Side-chain replacements in a minibinder against a Methanocella exosome subunit

The starting design was a 72-residue minibinder modelled against an exosome subunit from Methanocella, possibly a single domain of that protein. Its first helix lay across the target's strands and reached a neighboring helix, while its second helix added contacts at the edge. Every structure and binding effect described here was computed, and none was measured.

Target sequence: MIHYILFRTQSHVTEDVARVRQALANVLPPETPIEEEETKGYFDNPITILRARLEKKAARQYLDLITSKLPGSDLKELIKEVPERVTGDCDFFFKLSKQDAYLGDIRTSYAEDSIAIRARVEAYPAKKELCLKKLGEYFNGR

Starting design: GKKLKKLPPKIQKGFETALEILYNGLFNAFSAAIYAKKQGDKKMRQHHKNRAAYLERQVNKVKRPELKARLA

The binder's first helix met the target's basic Arg8 and Arg51 at one end, Phe93 and Lys95 in the middle, and Tyr110 and several glutamates at the other end. Each variant was made from the running best, initially the starting design, and compared with it. Below, replaced residues belong to the binder and their partners to the target.

The first variant was F27W/S31F. Phe27 had rested on Phe93 and Arg118, and Ser31 on Lys95 and Tyr110. The pair was computed to be strongly unfavorable. No reliable docking arrangement emerged, so new contacts could not be assigned. Two enlarged side chains a turn apart may have crowded the interface.

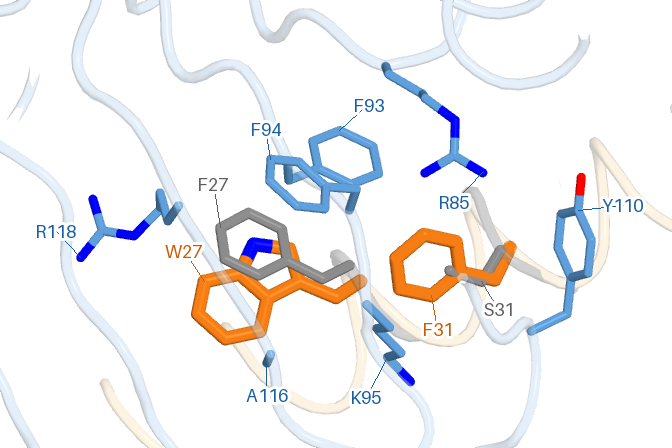
F27W/S31F near the target's Phe93, Lys95 and Tyr110, with old side chains gray, new ones orange and target residues blue. Each close-up shows one of several predicted models, with close polar atoms joined by dashes; the text counts only contacts that most of the models share.

In F30Y/N60V, the original Phe30 had packed against Phe93, while Asn60 only grazed Asp89. Predicted binding was essentially unchanged, and neither replacement was kept. Tyr30 still met Phe93, and Val60 had no lasting partner. Keeping the aromatic ring probably preserved what position 30 supplied.

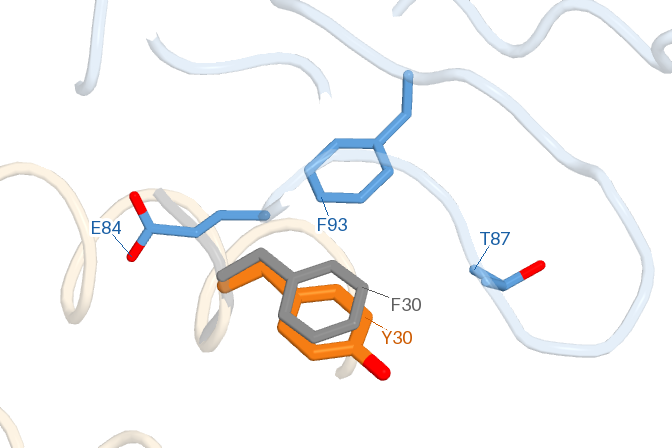
F30Y with the target's Glu84, Thr87 and Phe93.

N24D/N28R charged two neutral positions. Asn24 had hydrogen-bonded to Arg8, and Asn28 had bonded to Lys95 while touching Glu112. Predicted binding fell sharply. Asp24 formed a salt bridge with Arg8 and Arg28 formed one with Glu112, but the bond from position 28 to Lys95 disappeared. Exposed salt bridges often repay little of the cost of shedding water, and arginine may have been poorly suited beside the positive Lys95.

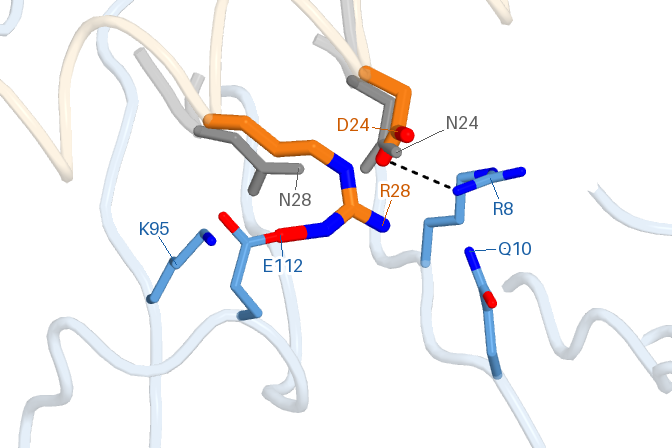
N24D/N28R with the target's Arg8, Lys95 and Glu112.

K37W/K38I altered the end of the first helix, where Lys37 had paired with Glu84, and Lys38 had paired with Glu77 and leaned on Tyr110. This was computed to be highly unfavorable. Trp37 lay against Lys80 and Ile38 retained Tyr110, but both salt bridges were gone. Two hydrophobic side chains were probably a poor match for this acidic surface.

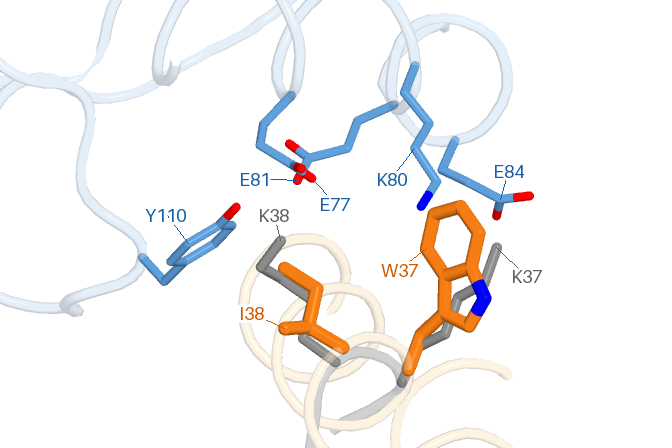
K37W/K38I with the target's Glu77, Lys80, Glu84 and Tyr110.

Next came E20Q/F27W. Glu20 had formed salt bridges with Arg8 and Arg51, and Phe27 had contacted Phe93 and Arg118. Predicted binding was reduced. Gln20 managed only a hydrogen bond to Arg51, whereas Trp27 spread across the strands and bonded to the backbone of Ile117. That broad contact did not rescue the variant, perhaps because of the lost charge pairing or the ring's bulk.

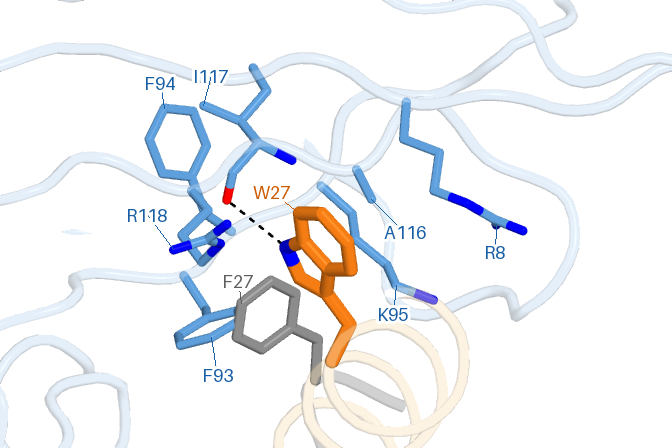
F27W with the target's Phe93, Lys95, Ile117 and Arg118.

N28R/F30S replaced the asparagine bonded to Lys95 and the phenylalanine resting on Phe93. The combination was computed to be unfavorable. Arg28 again paired with Glu112 instead of Lys95, and Ser30 still touched Phe93, though serine offers far less surface than a ring. The binder's Ser31 also lost its packing. Either replacement could have been responsible.

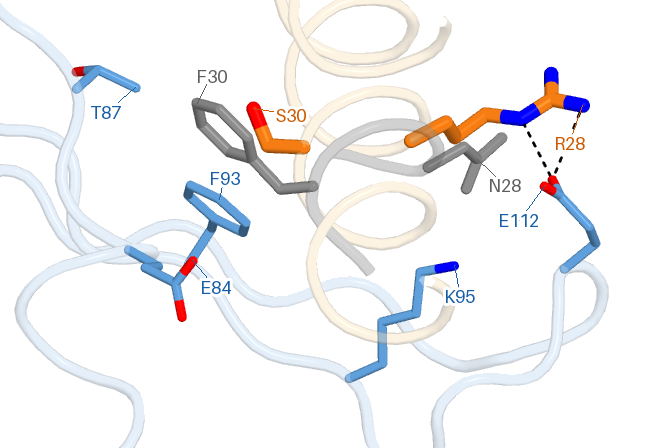
N28R/F30S with the target's Phe93, Lys95 and Glu112.

With E20K/N28K, lysines took over from the glutamate bridging Arg8 and Arg51 and the asparagine contacting Lys95 and Glu112. A large reduction in predicted binding followed. Lys20 sat close to the like-charged Arg51, and Lys28 found no steady partner. Adding positive charge opposite basic residues likely turned attraction into repulsion.

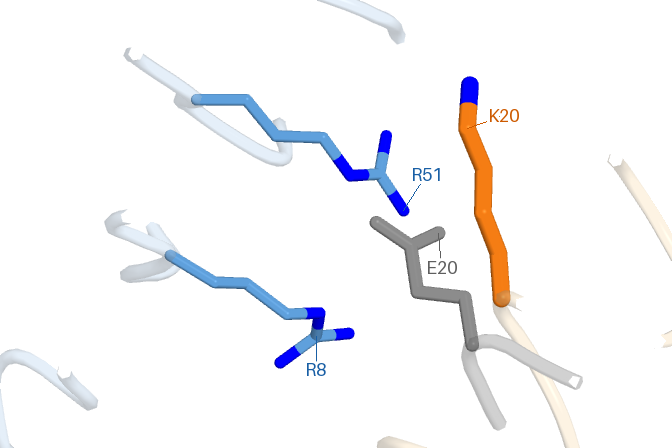
E20K with the target's Arg8 and Arg51.

E20M/E56A removed two acids: Glu20, paired with the two arginines, and Glu56, which touched Thr87 and hydrogen-bonded to the backbone of Gly88. Binding was predicted to be reduced. Met20 kept the packing against Arg8 without any salt bridge, and Ala56 no longer reached the target. The lost polar interactions were a plausible cause, though the two sites could not be separated.

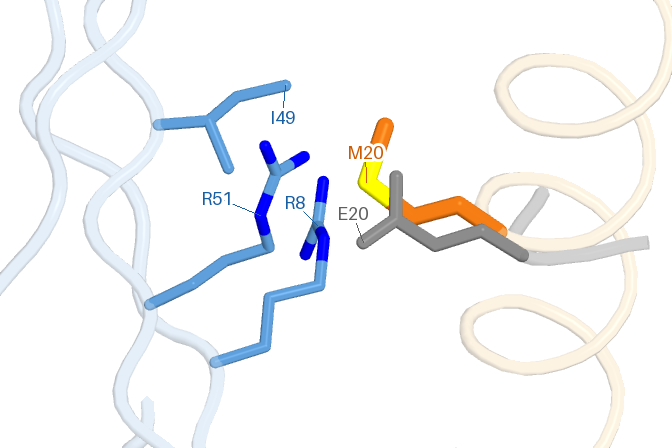
E20M with the target's Arg8, Ile49 and Arg51.

In N28D/P65A, Asn28 had been hydrogen-bonded to Lys95, while Pro65 had no consistent target contact. Predicted binding improved, and this variant became the running best. Asp28 formed a salt bridge with Lys95 despite lying near the like-charged Glu112. A charged partner of the same size probably suited the lysine. Ala65 stayed clear of the target, but an effect on the binder's own helix remained possible.

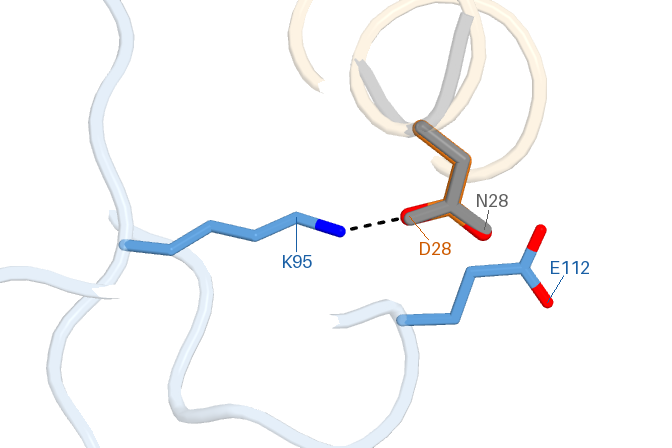
N28D with the target's Lys95 and Glu112.

E20A/D28H replaced the acids that paired with Arg8 and Arg51 and with Lys95. The result was computed to be very unfavorable. Ala20 had no stable contact, and His28 held Lys95 with only a hydrogen bond. Giving up charge pairing at both sites probably explained the size of the drop.

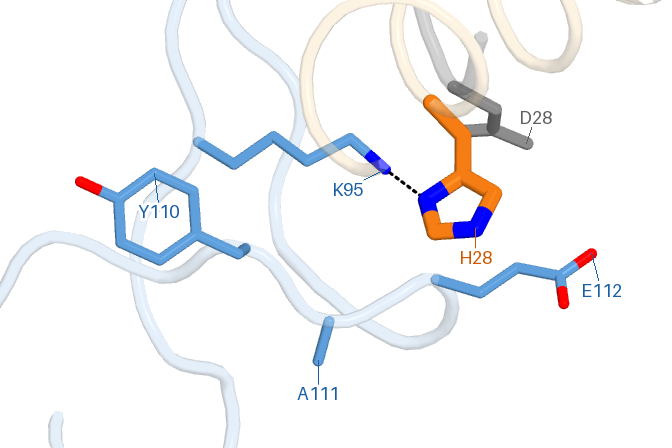
D28H with the target's Lys95, Tyr110 and Glu112.

I34N/K38N followed. Ile34 had nestled among Glu81, Glu84, Arg85 and Tyr110, while Lys38, in the running best, bridged Glu77 and Glu81 and lay on Tyr110. Predicted binding was greatly reduced. Asn34 touched only Glu81, and Asn38 hydrogen-bonded to Tyr110. The short polar side chains likely left this recess poorly filled, besides giving up the salt bridges.

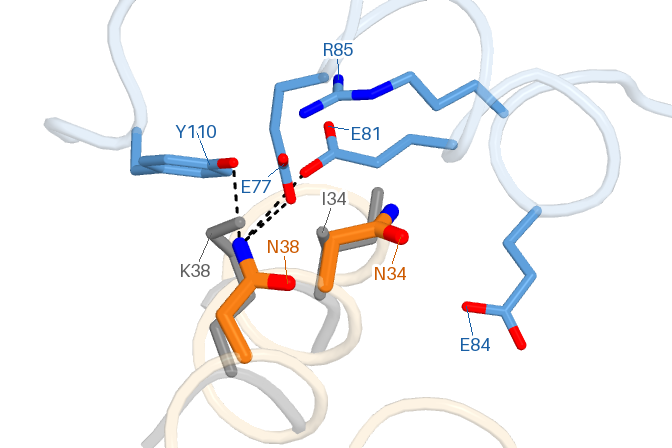
I34N/K38N with the target's Glu77, Glu81, Glu84, Arg85 and Tyr110.

E20Y/R45K changed the partner of Arg8 and Arg51 along with Arg45, which had reached from the second helix to Glu84. Here predicted binding dropped steeply. Tyr20 hydrogen-bonded to Arg8 and packed against it and Ile49, while Lys45 made no persistent contact. A neutral ring apparently could not stand in for the carboxylate, although Lys45 may have shared the cost.

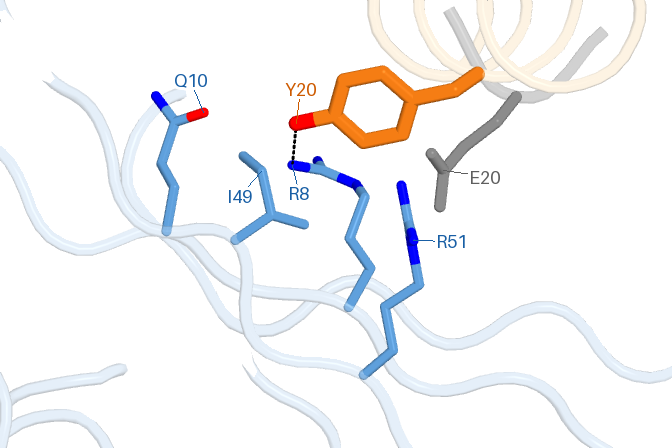
E20Y with the target's Arg8, Ile49 and Arg51.

In N24Q/F27N, Asn24 had been bonded to Arg8, and Phe27 had been lying against Thr87, Phe93 and Arg118. The pair was computed to be strongly favorable and became the running best, joining N28D/P65A. Gln24 simply packed on Arg8. Asn27 touched Phe93 and Lys95 and hydrogen-bonded to the backbone of Phe94 and Ile117. The binder's Tyr23 and Leu26 now met Phe93, and its Phe30 reached Arg85. A compact amide may have satisfied the strands' backbone groups while letting the helix settle, though Gln24 could also have contributed.

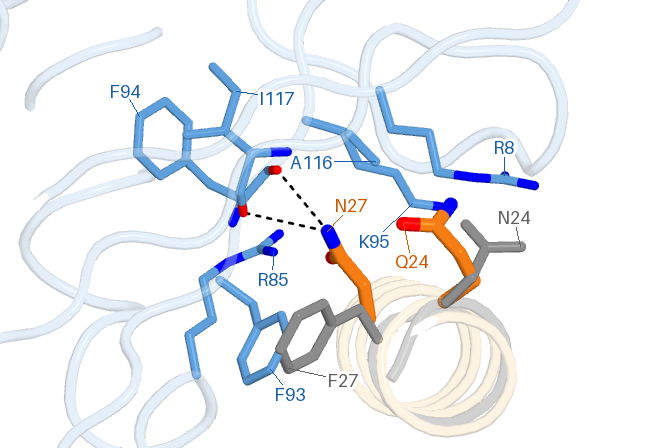
N24Q/F27N with the target's Arg8, Phe93, Phe94, Lys95 and Ile117.

I34M/R45E replaced the isoleucine enclosed by Glu81, Glu84, Arg85 and Tyr110, and the arginine paired with Glu84. Predicted binding stayed about level, so the running best stood. Met34 kept those neighbors except Arg85, suggesting that another hydrophobic side chain could serve. Glu45 had no regular contact, and the binder's Lys49 took up Glu84. Its Lys37 and Lys38 lost their salt bridges, which implied that those particular pairings were not essential.

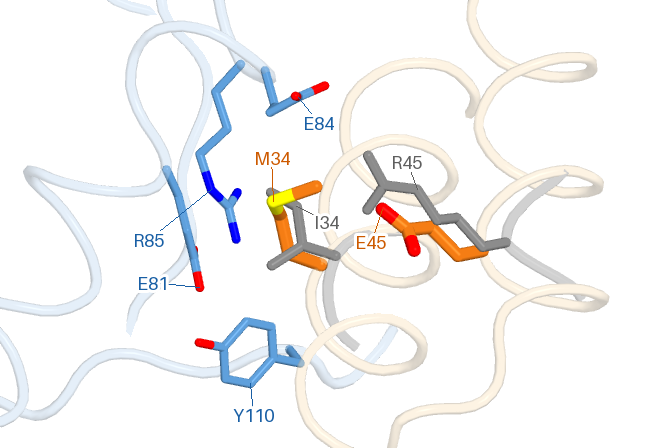
I34M/R45E with the target's Glu81, Glu84, Arg85 and Tyr110.

For Y23N/N60R, Tyr23 had packed against Phe93 and Arg118, and Asn60 had just brushed Asp89. The computed effect on binding was neutral, and the pair was not carried forward. Asn23 kept both neighbors, and Arg60 remained at the fringe of Asp89. Position 23 therefore seemed not to need a ring.

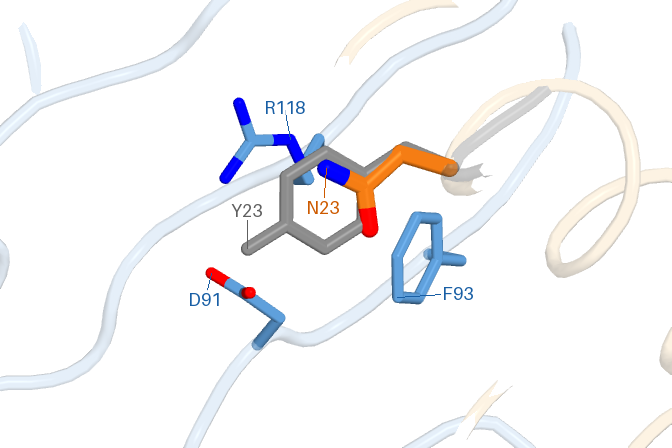
Y23N with the target's Asp91, Phe93 and Arg118.

D28N/S31D moved a negative charge one turn along the helix. Asp28 had paired with Lys95, while Ser31 had hydrogen-bonded to Arg85 and touched Lys95 and Tyr110. Predicted binding was virtually unchanged, leaving the running best in place. Asn28 hydrogen-bonded to Lys95, and Asp31 formed salt bridges with Arg85 and Lys95. The new acid may have compensated for the old one, and for the bond lost between Asn27 and the Phe94 backbone.

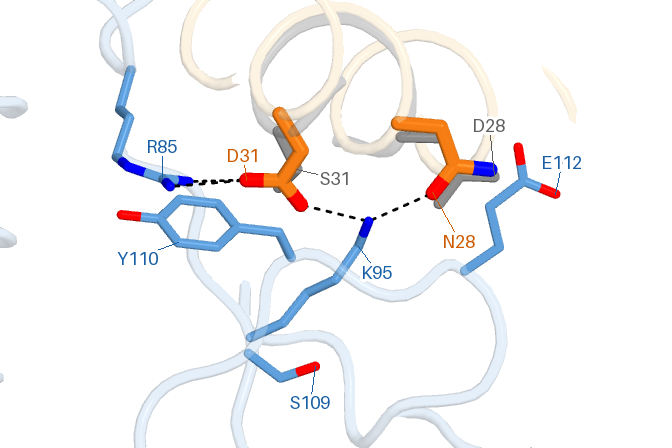
D28N/S31D with the target's Arg85, Lys95, Tyr110 and Glu112.

The best design overall carried N24Q/F27N/N28D/P65A. Its predicted binding was greatly improved over the start, and its interface was modelled with confidence.

Final design: GKKLKKLPPKIQKGFETALEILYQGLNDAFSAAIYAKKQGDKKMRQHHKNRAAYLERQVNKVKRAELKARLA

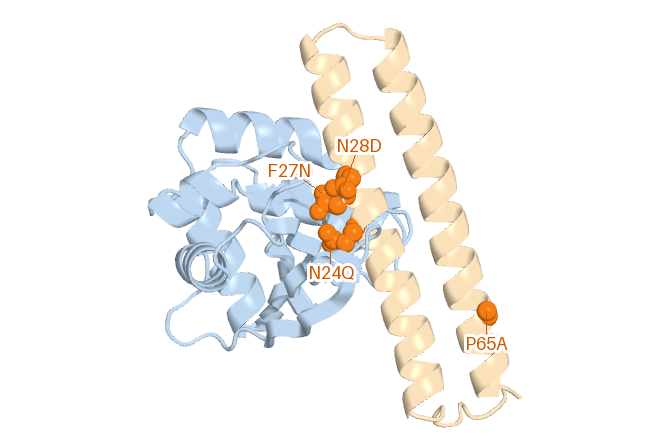
The whole final complex, with the target pale blue, the binder pale orange and side chains that differ from the start as orange spheres.

Because replacements came in pairs, preferences at single positions remained inferences. The predictions favored a first helix with glutamate at binder position 20, facing the target's Arg8 and Arg51, and an acid at 28, or alternatively 31, beside its Lys95. They favored asparagine at 27, bonded to the target's backbone, together with glutamine at 24. An aromatic ring at 30 suited the target's Phe93, while isoleucine or methionine at 34 and lysines at 37 and 38 suited the patch around its Tyr110 and glutamates. Binder positions 23, 45 and 60 appeared more tolerant. The predictions argued against removing the acid at 20, placing a positive side chain at 28, adding bulk at 27 and 31, and substituting hydrophobic residues at both 37 and 38 or short polar ones at both 34 and 38.